The binder, a nanobody, covers a largely helical surface of the DUF3303 domain-containing protein from Desulfobotulus, where hydrophobic side chains lie among polar and charged ones. All structures and outcomes described here are computed, and none has been tested experimentally.

Target sequence: MQNIEIIRICAFNEASREEAVIKAREVIETCHNGGEGVAIWTSTDQSTDMLILLKRKGDIPIKSYSMEGLQIADYFSRFGWISHSLWQDIAPMEEKTSG

Starting nanobody: QVQLVESGGGLVQAGGSLRLSCAASGRTFSDLSLGWFRQAPGKEREFVAVVLALTGRTDYAHSVKGRFTISRDNAKNTVYLQMNSLKPEDTAVYYCAVLDIFSSSGGAKYWGQGTQVTVSS

Predicted structure:
């Protein structure tokens, strides 16, 4: 079972998203493990939108934001509107089928 | 760099209140996200509360939510932790910390020396 923490940024404009992407790459470069478990996605149909995804291991409480996630959401609020949320995949029923 | 000094700890009866203070010196205080952490004997240090620099958003550990309040006074370079309805389980050394997303040490950059809080039943 996989958990992810998502920071969605709806930037004020295209230029703000460009700046946010640059800063997100900088955050990844300064992480202790070179950004392991962090991904940056940009929307292909909304030029102001991007996501920062933090992968969380299965033994992490799914009800709590990470300290890293809280700091990311705070810093990136300078670029636009922030939606900060926790997600868990719904495991398909594969007990009887080989995977 | 940044120096952090906690104060306000002590012995208190269960159900009582204390207010912890953390004075910061060095960098511009308003740029800093600040948190409180605690460590009981034989346990790992745990998160208690945070106040974030830009948004002013606060967050709390589940065990203290509704009882503890973090606040900051940028004019005094001080962050506070108001602790109400204290329980014996809140007994710990309380640490103030500066958080920095760009720190190579993984978030928490500077720690205070701690202040002891003891809650008697």
């Amino acid at each position: 079972m996989q958990n992810i923490e998502i920071i969605r940024i709806c930037a004020f404009n295209e230029a703000s998203r460009e700046e946010a992407v640059i800063k997100a790459r900088e955050v990844i470069e300064t992480c202790h493990n070179g950004g392991e478990g962090v991904a940056i996605w940009t929307s292909t149909d909304q030029s102001t939108d991007m996501l920062i995804l933090l992968k969380r291991k299965g033994d992490i409480p799914i009800k709590s934001y990470s300290m890293e996630g809280l700091q990311i959401a705070d810093y990136f609020s300078r670029f636009g509107w922030i939606s900060h949320s926790l997600w868990q995949d719904i495991a398909p029923m594969e007990e009887k089928t080989s995977g | 760099q940044v120096q952090l000094v906690e104060s306000g700890g002590g012995l208190v009866q269960a159900g009582g209140s204390l207010r912890l203070s953390c004075a910061a010196s060095g960098r511009t205080f308003s740029d800093l996200s600040l948190g409180w952490f605690r460590q009981a004997p034989g346990k790992e240090r745990e998160f208690v509360a945070v106040v974030l620099a830009l948004t002013g958003r606060t967050d709390y550990a589940h065990s203290v939510k509704g009882r503890f309040t973090i606040s900051r006074d940028n004019a005094k370079n001080t962050v506070y932790l108001q602790m109400n309805s204290l329980k014996p389980e809140d007994t710990a050394v309380y640490y103030c910390a500066v958080l920095d997303i760009f720190s190579s040490s993984g978030g928490a950059k500077y720690w205070g020396q701690g202040t002891q809080v003891t809650v008697s039943s």

Numbering is sequential along each chain and follows no antibody scheme. Initially, the binder's CDR2 loop lies over target Tyr65, Leu70, Asp74 and Tyr75, while CDR3 reaches target Glu26, Val27, Met67, Gln71 and Tyr75. Framework residue Phe47 also rests on target Met67. Each variant is made from, and compared with, the best design so far, called the baseline. Replaced residues always belong to the binder, and the partners they contact belong to the target.

Thr55His replaces a CDR2 threonine that hydrogen-bonds to Asp74 through both backbone and side chain. Predicted affinity is lower. The complex is too uncertain for new contacts to be assigned, but a bulkier imidazole probably cannot reproduce the short hydroxyl's bond to the carboxylate.

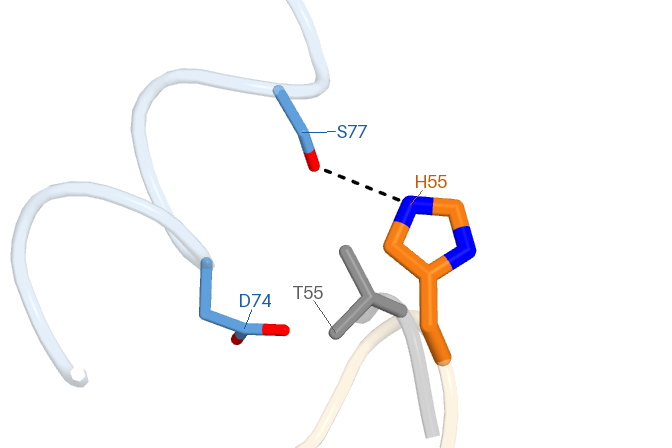
Thr55His near target Asp74 and Ser77, with the old side chain gray, the new one orange and target residues blue. In every panel, a dashed line is a polar contact in that particular model; the discussion ignores those that don't recur across predictions.

Leu52Asp/Ile101Ser changes a CDR2 leucine lying against Leu70 and Asp74 and a CDR3 isoleucine touching Val27 and Gln71. Predicted affinity is much lower, and no reliable binding mode emerges. Losing two hydrophobic side chains and placing a negative charge beside Asp74 may both contribute.

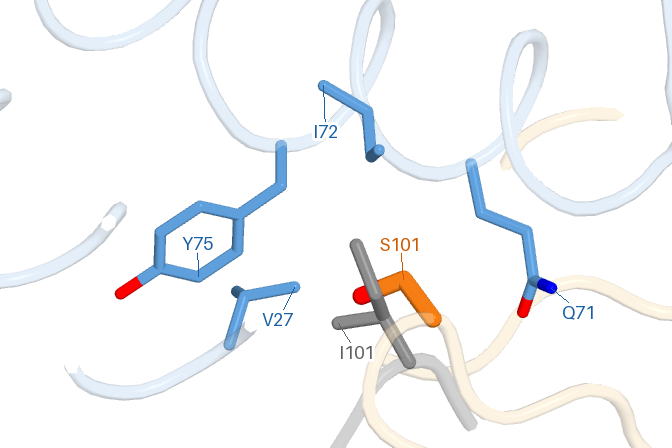
Ile101Ser, overlaid on the baseline pose, with target Val27, Gln71, Ile72 and Tyr75.

Leu52His/Leu54Asn alters the same CDR2 leucine and nearby Leu54, which contacts Asp74 and Tyr75 and makes a backbone hydrogen bond to Asp74. The variant has lower predicted affinity. Its placement is uncertain, although polar side chains plausibly cover this helix less well than the leucines.

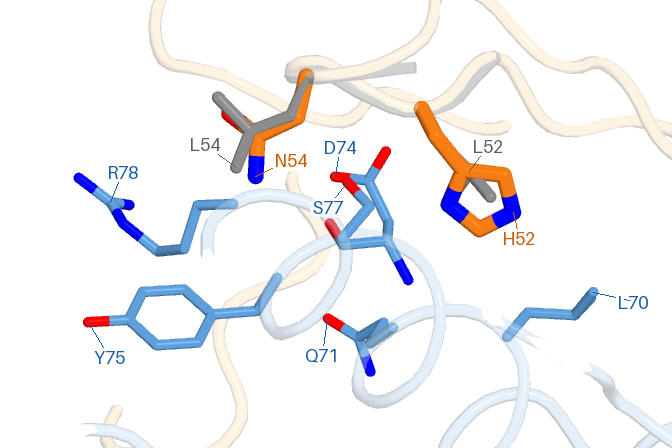
Leu52His/Leu54Asn, overlaid on the baseline pose, with target Leu70, Asp74, Tyr75 and Arg78.

Ser105Tyr puts a ring at a CDR3 position with no consistent target contact. Predicted affinity is essentially unchanged, and the serine is kept. The tyrosine reaches Cys31 and Glu68, so added contact does not necessarily bring a predicted gain.

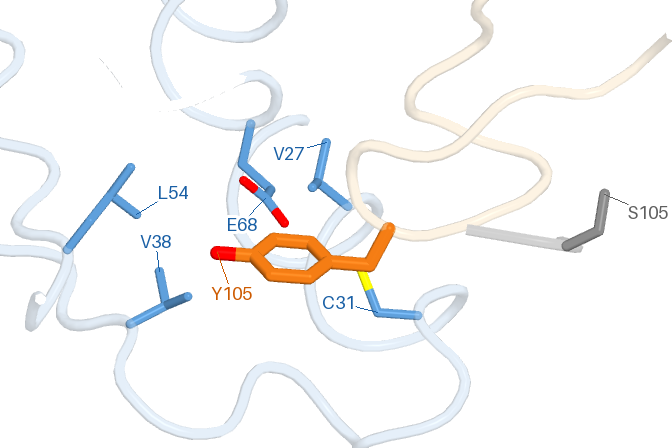
Ser105Tyr near target Cys31 and Glu68, with the old binder overlaid on the new pose.

Ser33Tyr/Gly107Lys enlarges a CDR1 serine that grazes Asp74 and a CDR3 glycine that just reaches Gln71. The pair gives lower predicted affinity, without a dependable model of the complex. Crowding or an altered loop shape could be responsible.

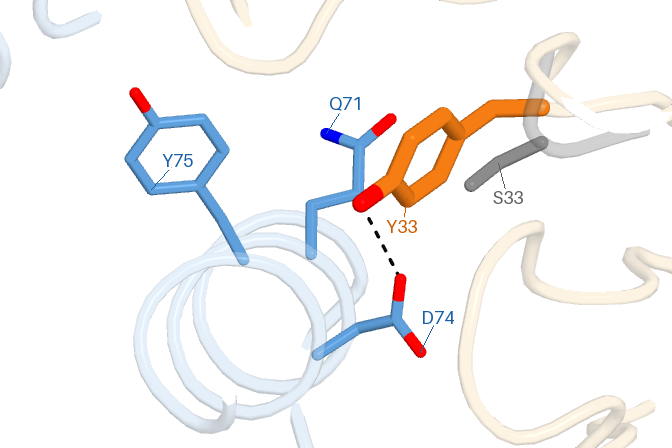
Ser33Tyr with target Gln71, Asp74 and Tyr75.

Arg57Met removes the charge from a CDR2 residue resting against Tyr65. Predicted affinity is lower, and the new contacts cannot be established. In this baseline, the guanidinium group may suit the aromatic ring better than a thioether does.

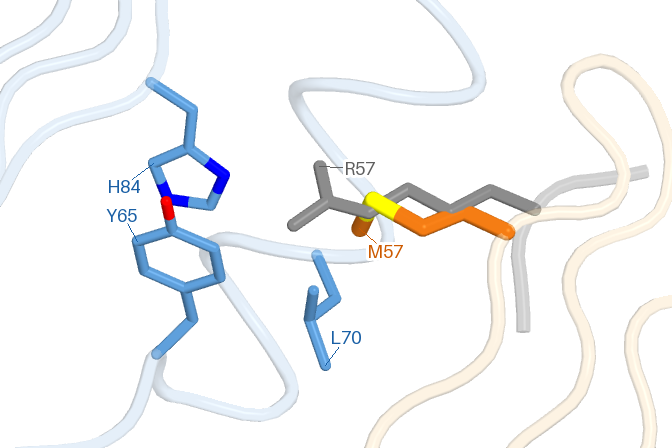
Arg57Met with target Tyr65, Leu70 and His84.

Leu52Ile exchanges the leucine over Leu70 and Asp74 for its isomer. Predicted affinity is much lower, and the binder cannot be placed reliably. Because size and hydrophobicity hardly change, shape is the likely cause: isoleucine branches closer to the backbone and may not fit the same space.

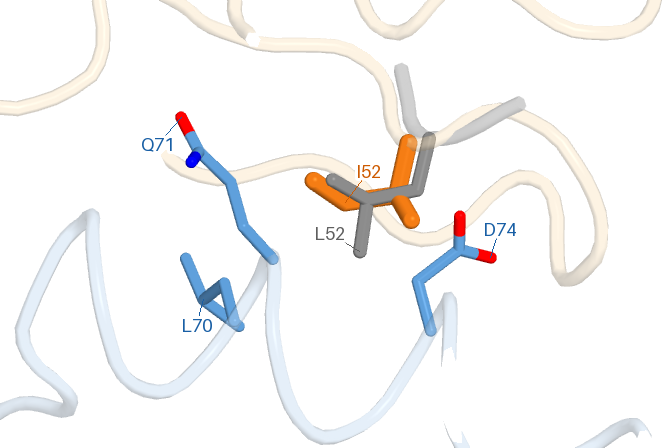
Leu52Ile with target Leu70, Gln71 and Asp74.

Leu54Lys/Leu99Val changes the CDR2 leucine touching Asp74 and Tyr75 and shortens a CDR3 leucine touching Met67. The result is much lower predicted affinity, with no well-defined pose. Lysine may be repelled by target Arg78, and valine may cover Met67 poorly, but the effects are not separated.

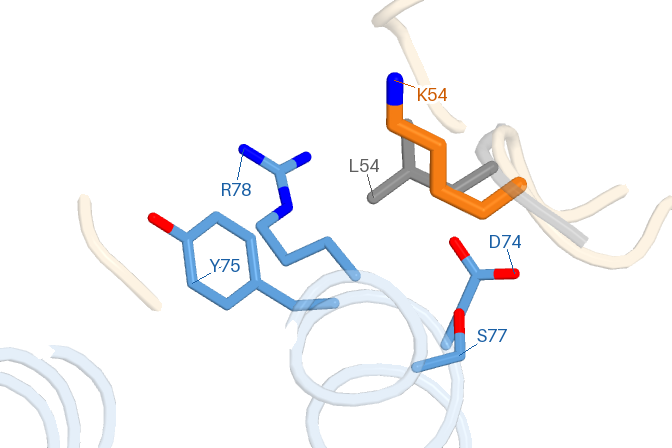
Leu54Lys with target Asp74, Tyr75 and Arg78.

Asp59Tyr/Leu99Phe introduces rings in place of a CDR2 aspartate next to Leu70 and the leucine on Met67. Predicted affinity is higher, and this variant becomes the baseline. Tyr59 contacts Tyr65 as well as Leu70, and Phe99 spans Met67 and Gln71. Elsewhere, binder Leu54 gains contact with Arg78, while binder Arg57 leaves Tyr65. Either ring, or both, may help by burying more nonpolar surface.

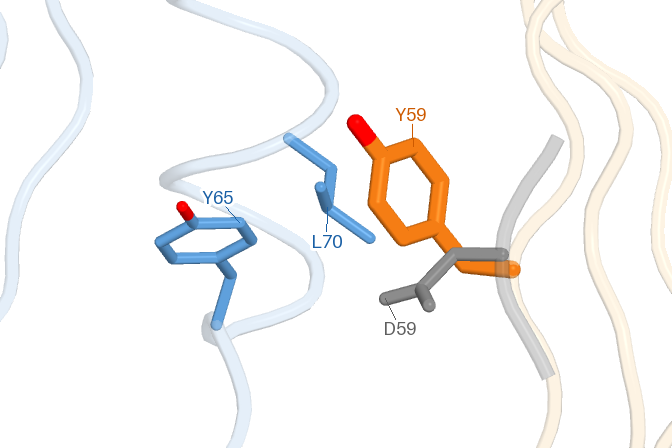
Asp59Tyr with target Tyr65 and Leu70.

Leu54Glu/Phe102Trp/Gly107Glu involves both loops. Leu54 now touches Asp74 and Arg78, and Gly107 has no stable partner. Phe102, in CDR3, contacts Glu26, Val27 and Tyr75, with a backbone hydrogen bond to Thr30. Predicted affinity is higher, and all three replacements are carried forward. Glu54 keeps the backbone bond to Asp74 and forms a salt bridge with Arg78, while Trp102 spreads over Lys23, Glu26, Val27 and Cys31. Charge pairing and the broader ring are plausible contributors, though neither is isolated. Glu107 makes no persistent contact.

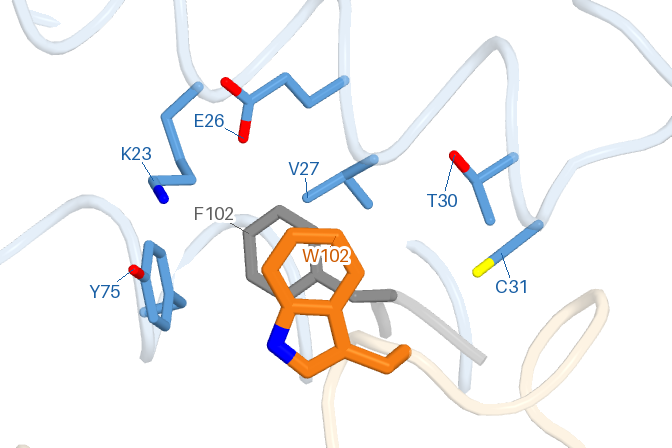
Phe102Trp with target Lys23, Glu26, Val27, Thr30, Cys31 and Tyr75.

Leu52Ile/Ser104Thr adds branching near the backbone at the leucine on Leu70 and Asp74 and at a CDR3 serine that brushes Cys31. Predicted affinity is much lower, leaving the binding mode unresolved. The earlier result for Leu52Ile alone suggests that it could account for the loss.

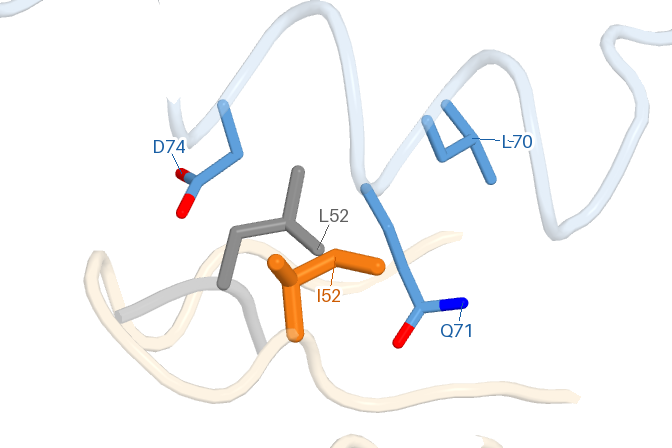
Leu52Ile beside target Leu70, Gln71 and Asp74.

Ser33Tyr/Asp100Gly/Ser103His replaces a serine now hydrogen-bonded to Gln71 and two CDR3 residues in marginal contact with Gln71 and Cys31, respectively. This combination has much lower predicted affinity. Tyr33 touches Gln71 and hydrogen-bonds to Asp74, while Gly100 and His103 only skim Gln71. Binder Ile101 loses Val27 and binder Trp102 loses Glu26, suggesting that CDR3 shifts, perhaps loosened by the glycine.

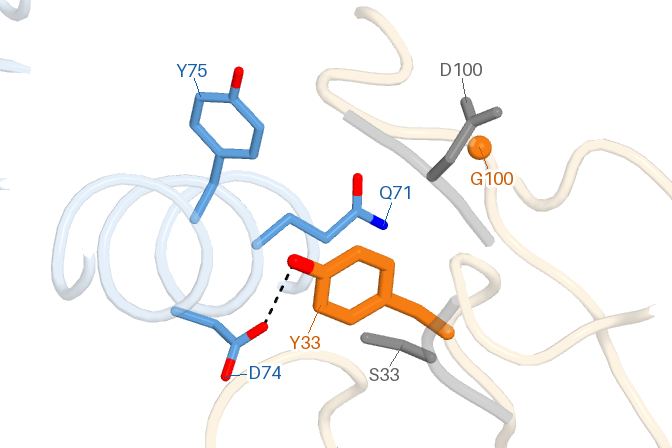
Ser33Tyr and Asp100Gly with target Gln71, Asp74 and Tyr75.

Glu54Ser/Phe99Ala/Ser103Asp exchanges the glutamate paired with Arg78, the ring on Met67 and Gln71, and the serine grazing Cys31. Predicted affinity is much lower, and no trustworthy complex is obtained. Removing the salt bridge and the ring together is a likely explanation.

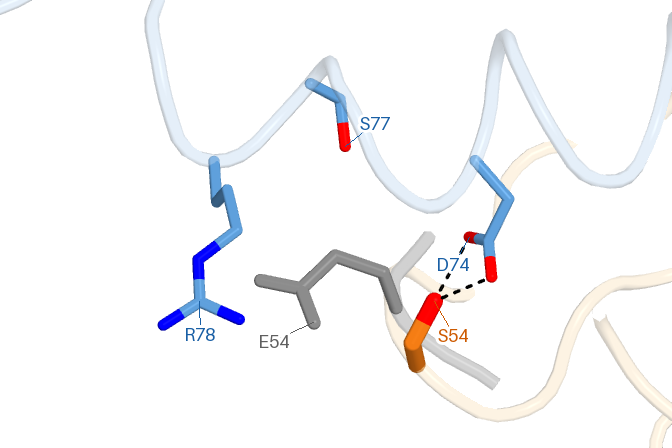
Glu54Ser with target Asp74, Ser77 and Arg78.

Leu52Met/Glu54Val/Ser103Arg changes the same glutamate and serine, along with the leucine on Leu70 and Asp74. Predicted affinity comes out lower. Met52 keeps both partners and adds Gln71, and Arg103 only brushes Cys31. Val54 retains the backbone bond to Asp74 but cannot pair with Arg78, and binder Tyr59 loses Tyr65. These losses may outweigh the added contact.

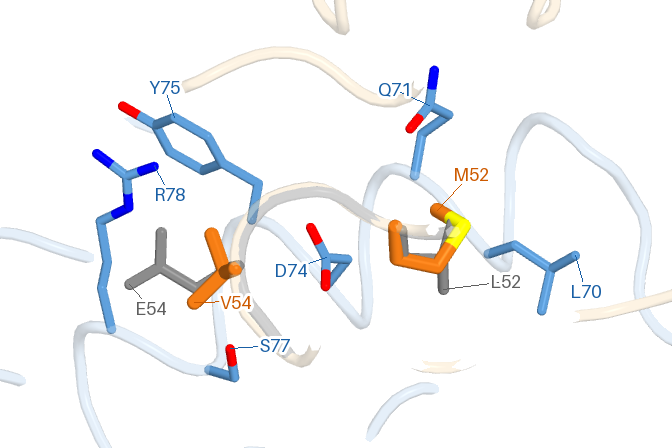
Leu52Met and Glu54Val with target Leu70, Gln71, Asp74 and Arg78.

Ile101Tyr replaces an isoleucine that now sits among Val27, Ile72, Tyr75 and Phe76. Predicted affinity is lower. The tyrosine touches only Tyr75, binder Ser33 loses its bond to Gln71, and binder Trp102 loses Glu26. This hydrophobic recess between helices appears to suit a compact aliphatic group better than a long ring with a polar tip.

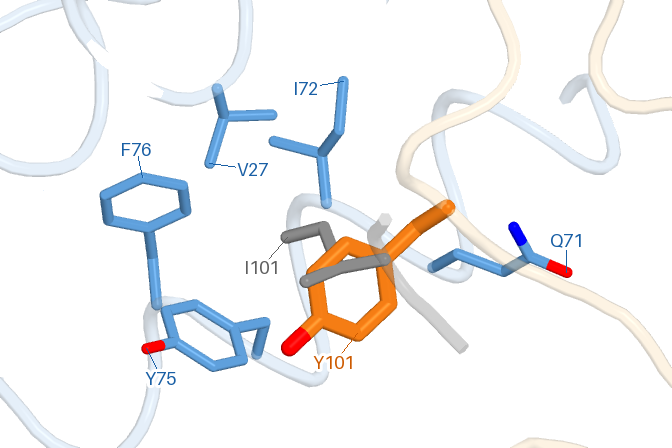
Ile101Tyr with target Val27, Ile72, Tyr75 and Phe76.

Phe99Val/Trp102Phe shrinks the side chain on Met67 and Gln71 and the one covering Lys23, Glu26, Val27 and Cys31. The variant shows much lower predicted affinity. Val99 keeps both partners, but Phe102 retains only Val27. Binder Ser104 gains contact with Cys31, and binder Ser33 loses its bond to Gln71. Less buried surface at either replaced position could explain the drop.

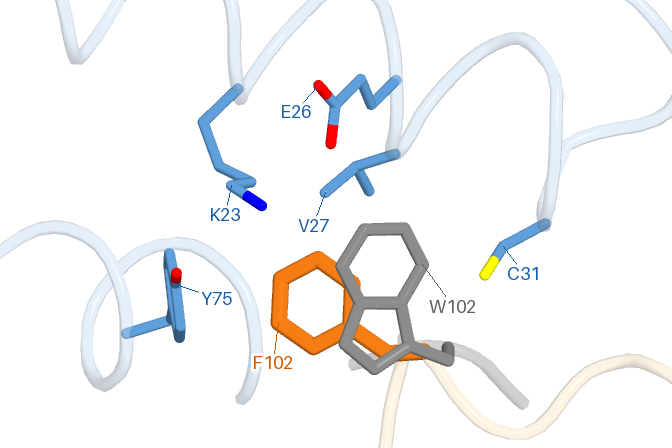
Trp102Phe with target Lys23, Glu26, Val27 and Cys31.

Ser103Trp places a large ring where serine makes glancing contact with Cys31. Predicted affinity is higher, and the replacement joins the baseline. Trp103 only grazes Thr30, so its own contacts do not explain the gain. However, binder Ile101 and Ser104 gain backbone hydrogen bonds to Thr30 and Gln71, respectively, and binder Trp102 reaches Tyr75, although binder Ser33 loses its bond to Gln71. The tryptophan may act indirectly, by reseating CDR3.

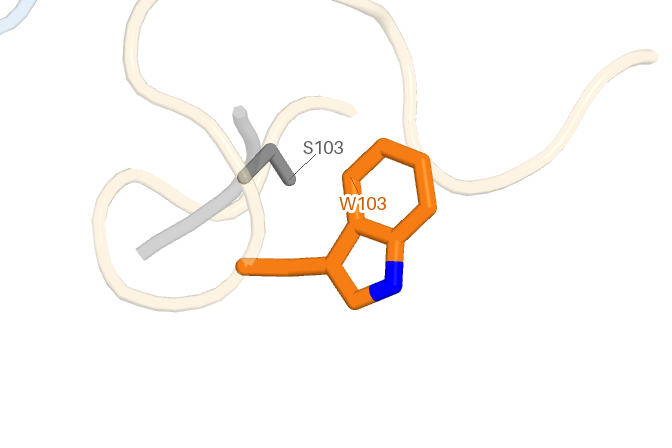
Ser103Trp, with no target residue close enough to be drawn.

Leu52Thr/Ile101Tyr/Ser104Tyr replaces the leucine on Leu70 and Asp74, the isoleucine that contacts Val27, Gln71 and Ile72 and bonds to Thr30, and the serine whose backbone bonds to Gln71. Predicted affinity is much lower. Thr52 hydrogen-bonds to Asp74 but leaves Leu70, Tyr101 has no consistent partner, and Tyr104 merely skims Cys31 and His32. Binder Glu54 also loses packing against Arg78, binder Trp102 loses Glu26, and binder Ser105 loses its backbone-to-backbone bond with Thr30. Both loops seem disturbed, and no single replacement can be blamed.

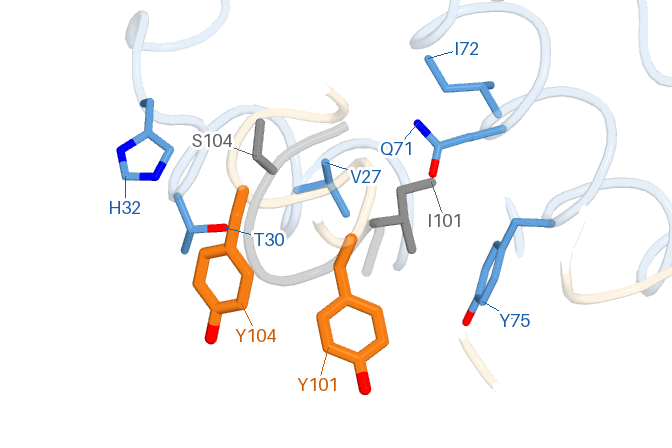
Ile101Tyr and Ser104Tyr with target Val27, Thr30, His32, Gln71, Ile72 and Tyr75.

The best design overall is Leu54Glu/Asp59Tyr/Leu99Phe/Phe102Trp/Ser103Trp/Gly107Glu. Its predicted affinity is much higher than that of the starting nanobody, and its interface is modelled with confidence.

Final nanobody: QVQLVESGGGLVQAGGSLRLSCAASGRTFSDLSLGWFRQAPGKEREFVAVVLAETGRTYYAHSVKGRFTISRDNAKNTVYLQMNSLKPEDTAVYYCAVFDIWWSSGEAKYWGQGTQVTVSS

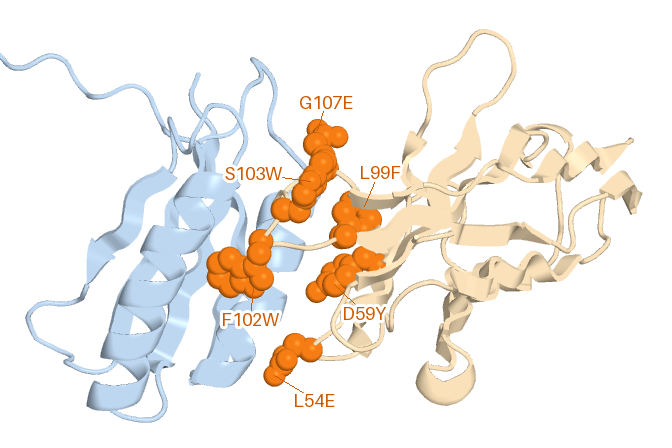
The final complex, with the target pale blue, the binder pale orange and side chains that differ from the start as orange spheres.

Against this target, the predictions favor a CDR2 that surrounds target Asp74 with hydrogen bonds, from the backbone of binder residues 53 to 55 and the hydroxyl of Thr55. They favor leucine at binder position 52, over target Leu70, since every variant that replaces it has lower predicted affinity. Glutamate at 54, facing target Arg78, and tyrosine at 59, over target Tyr65 and Leu70, are also preferred, though each is supported only in combination with other replacements.

In CDR3, the predictions favor a compact hydrophobic isoleucine at 101, between target Val27 and Ile72. Combined replacements point to large rings on either side: phenylalanine at 99, sharing target Met67 with framework Phe47, and tryptophan at 102, over target Lys23, Glu26, Val27 and Tyr75. Tryptophan at 103 appears to help the loop's backbone bond to target Thr30 and Gln71, while Glu107 has no demonstrated role. The changes to avoid are beta-branched or polar residues at 52, histidine at 55, methionine at 57 and tyrosine at 101, and probably also loss of the acid at 54, smaller side chains at 99 and 102, and tyrosine at 33.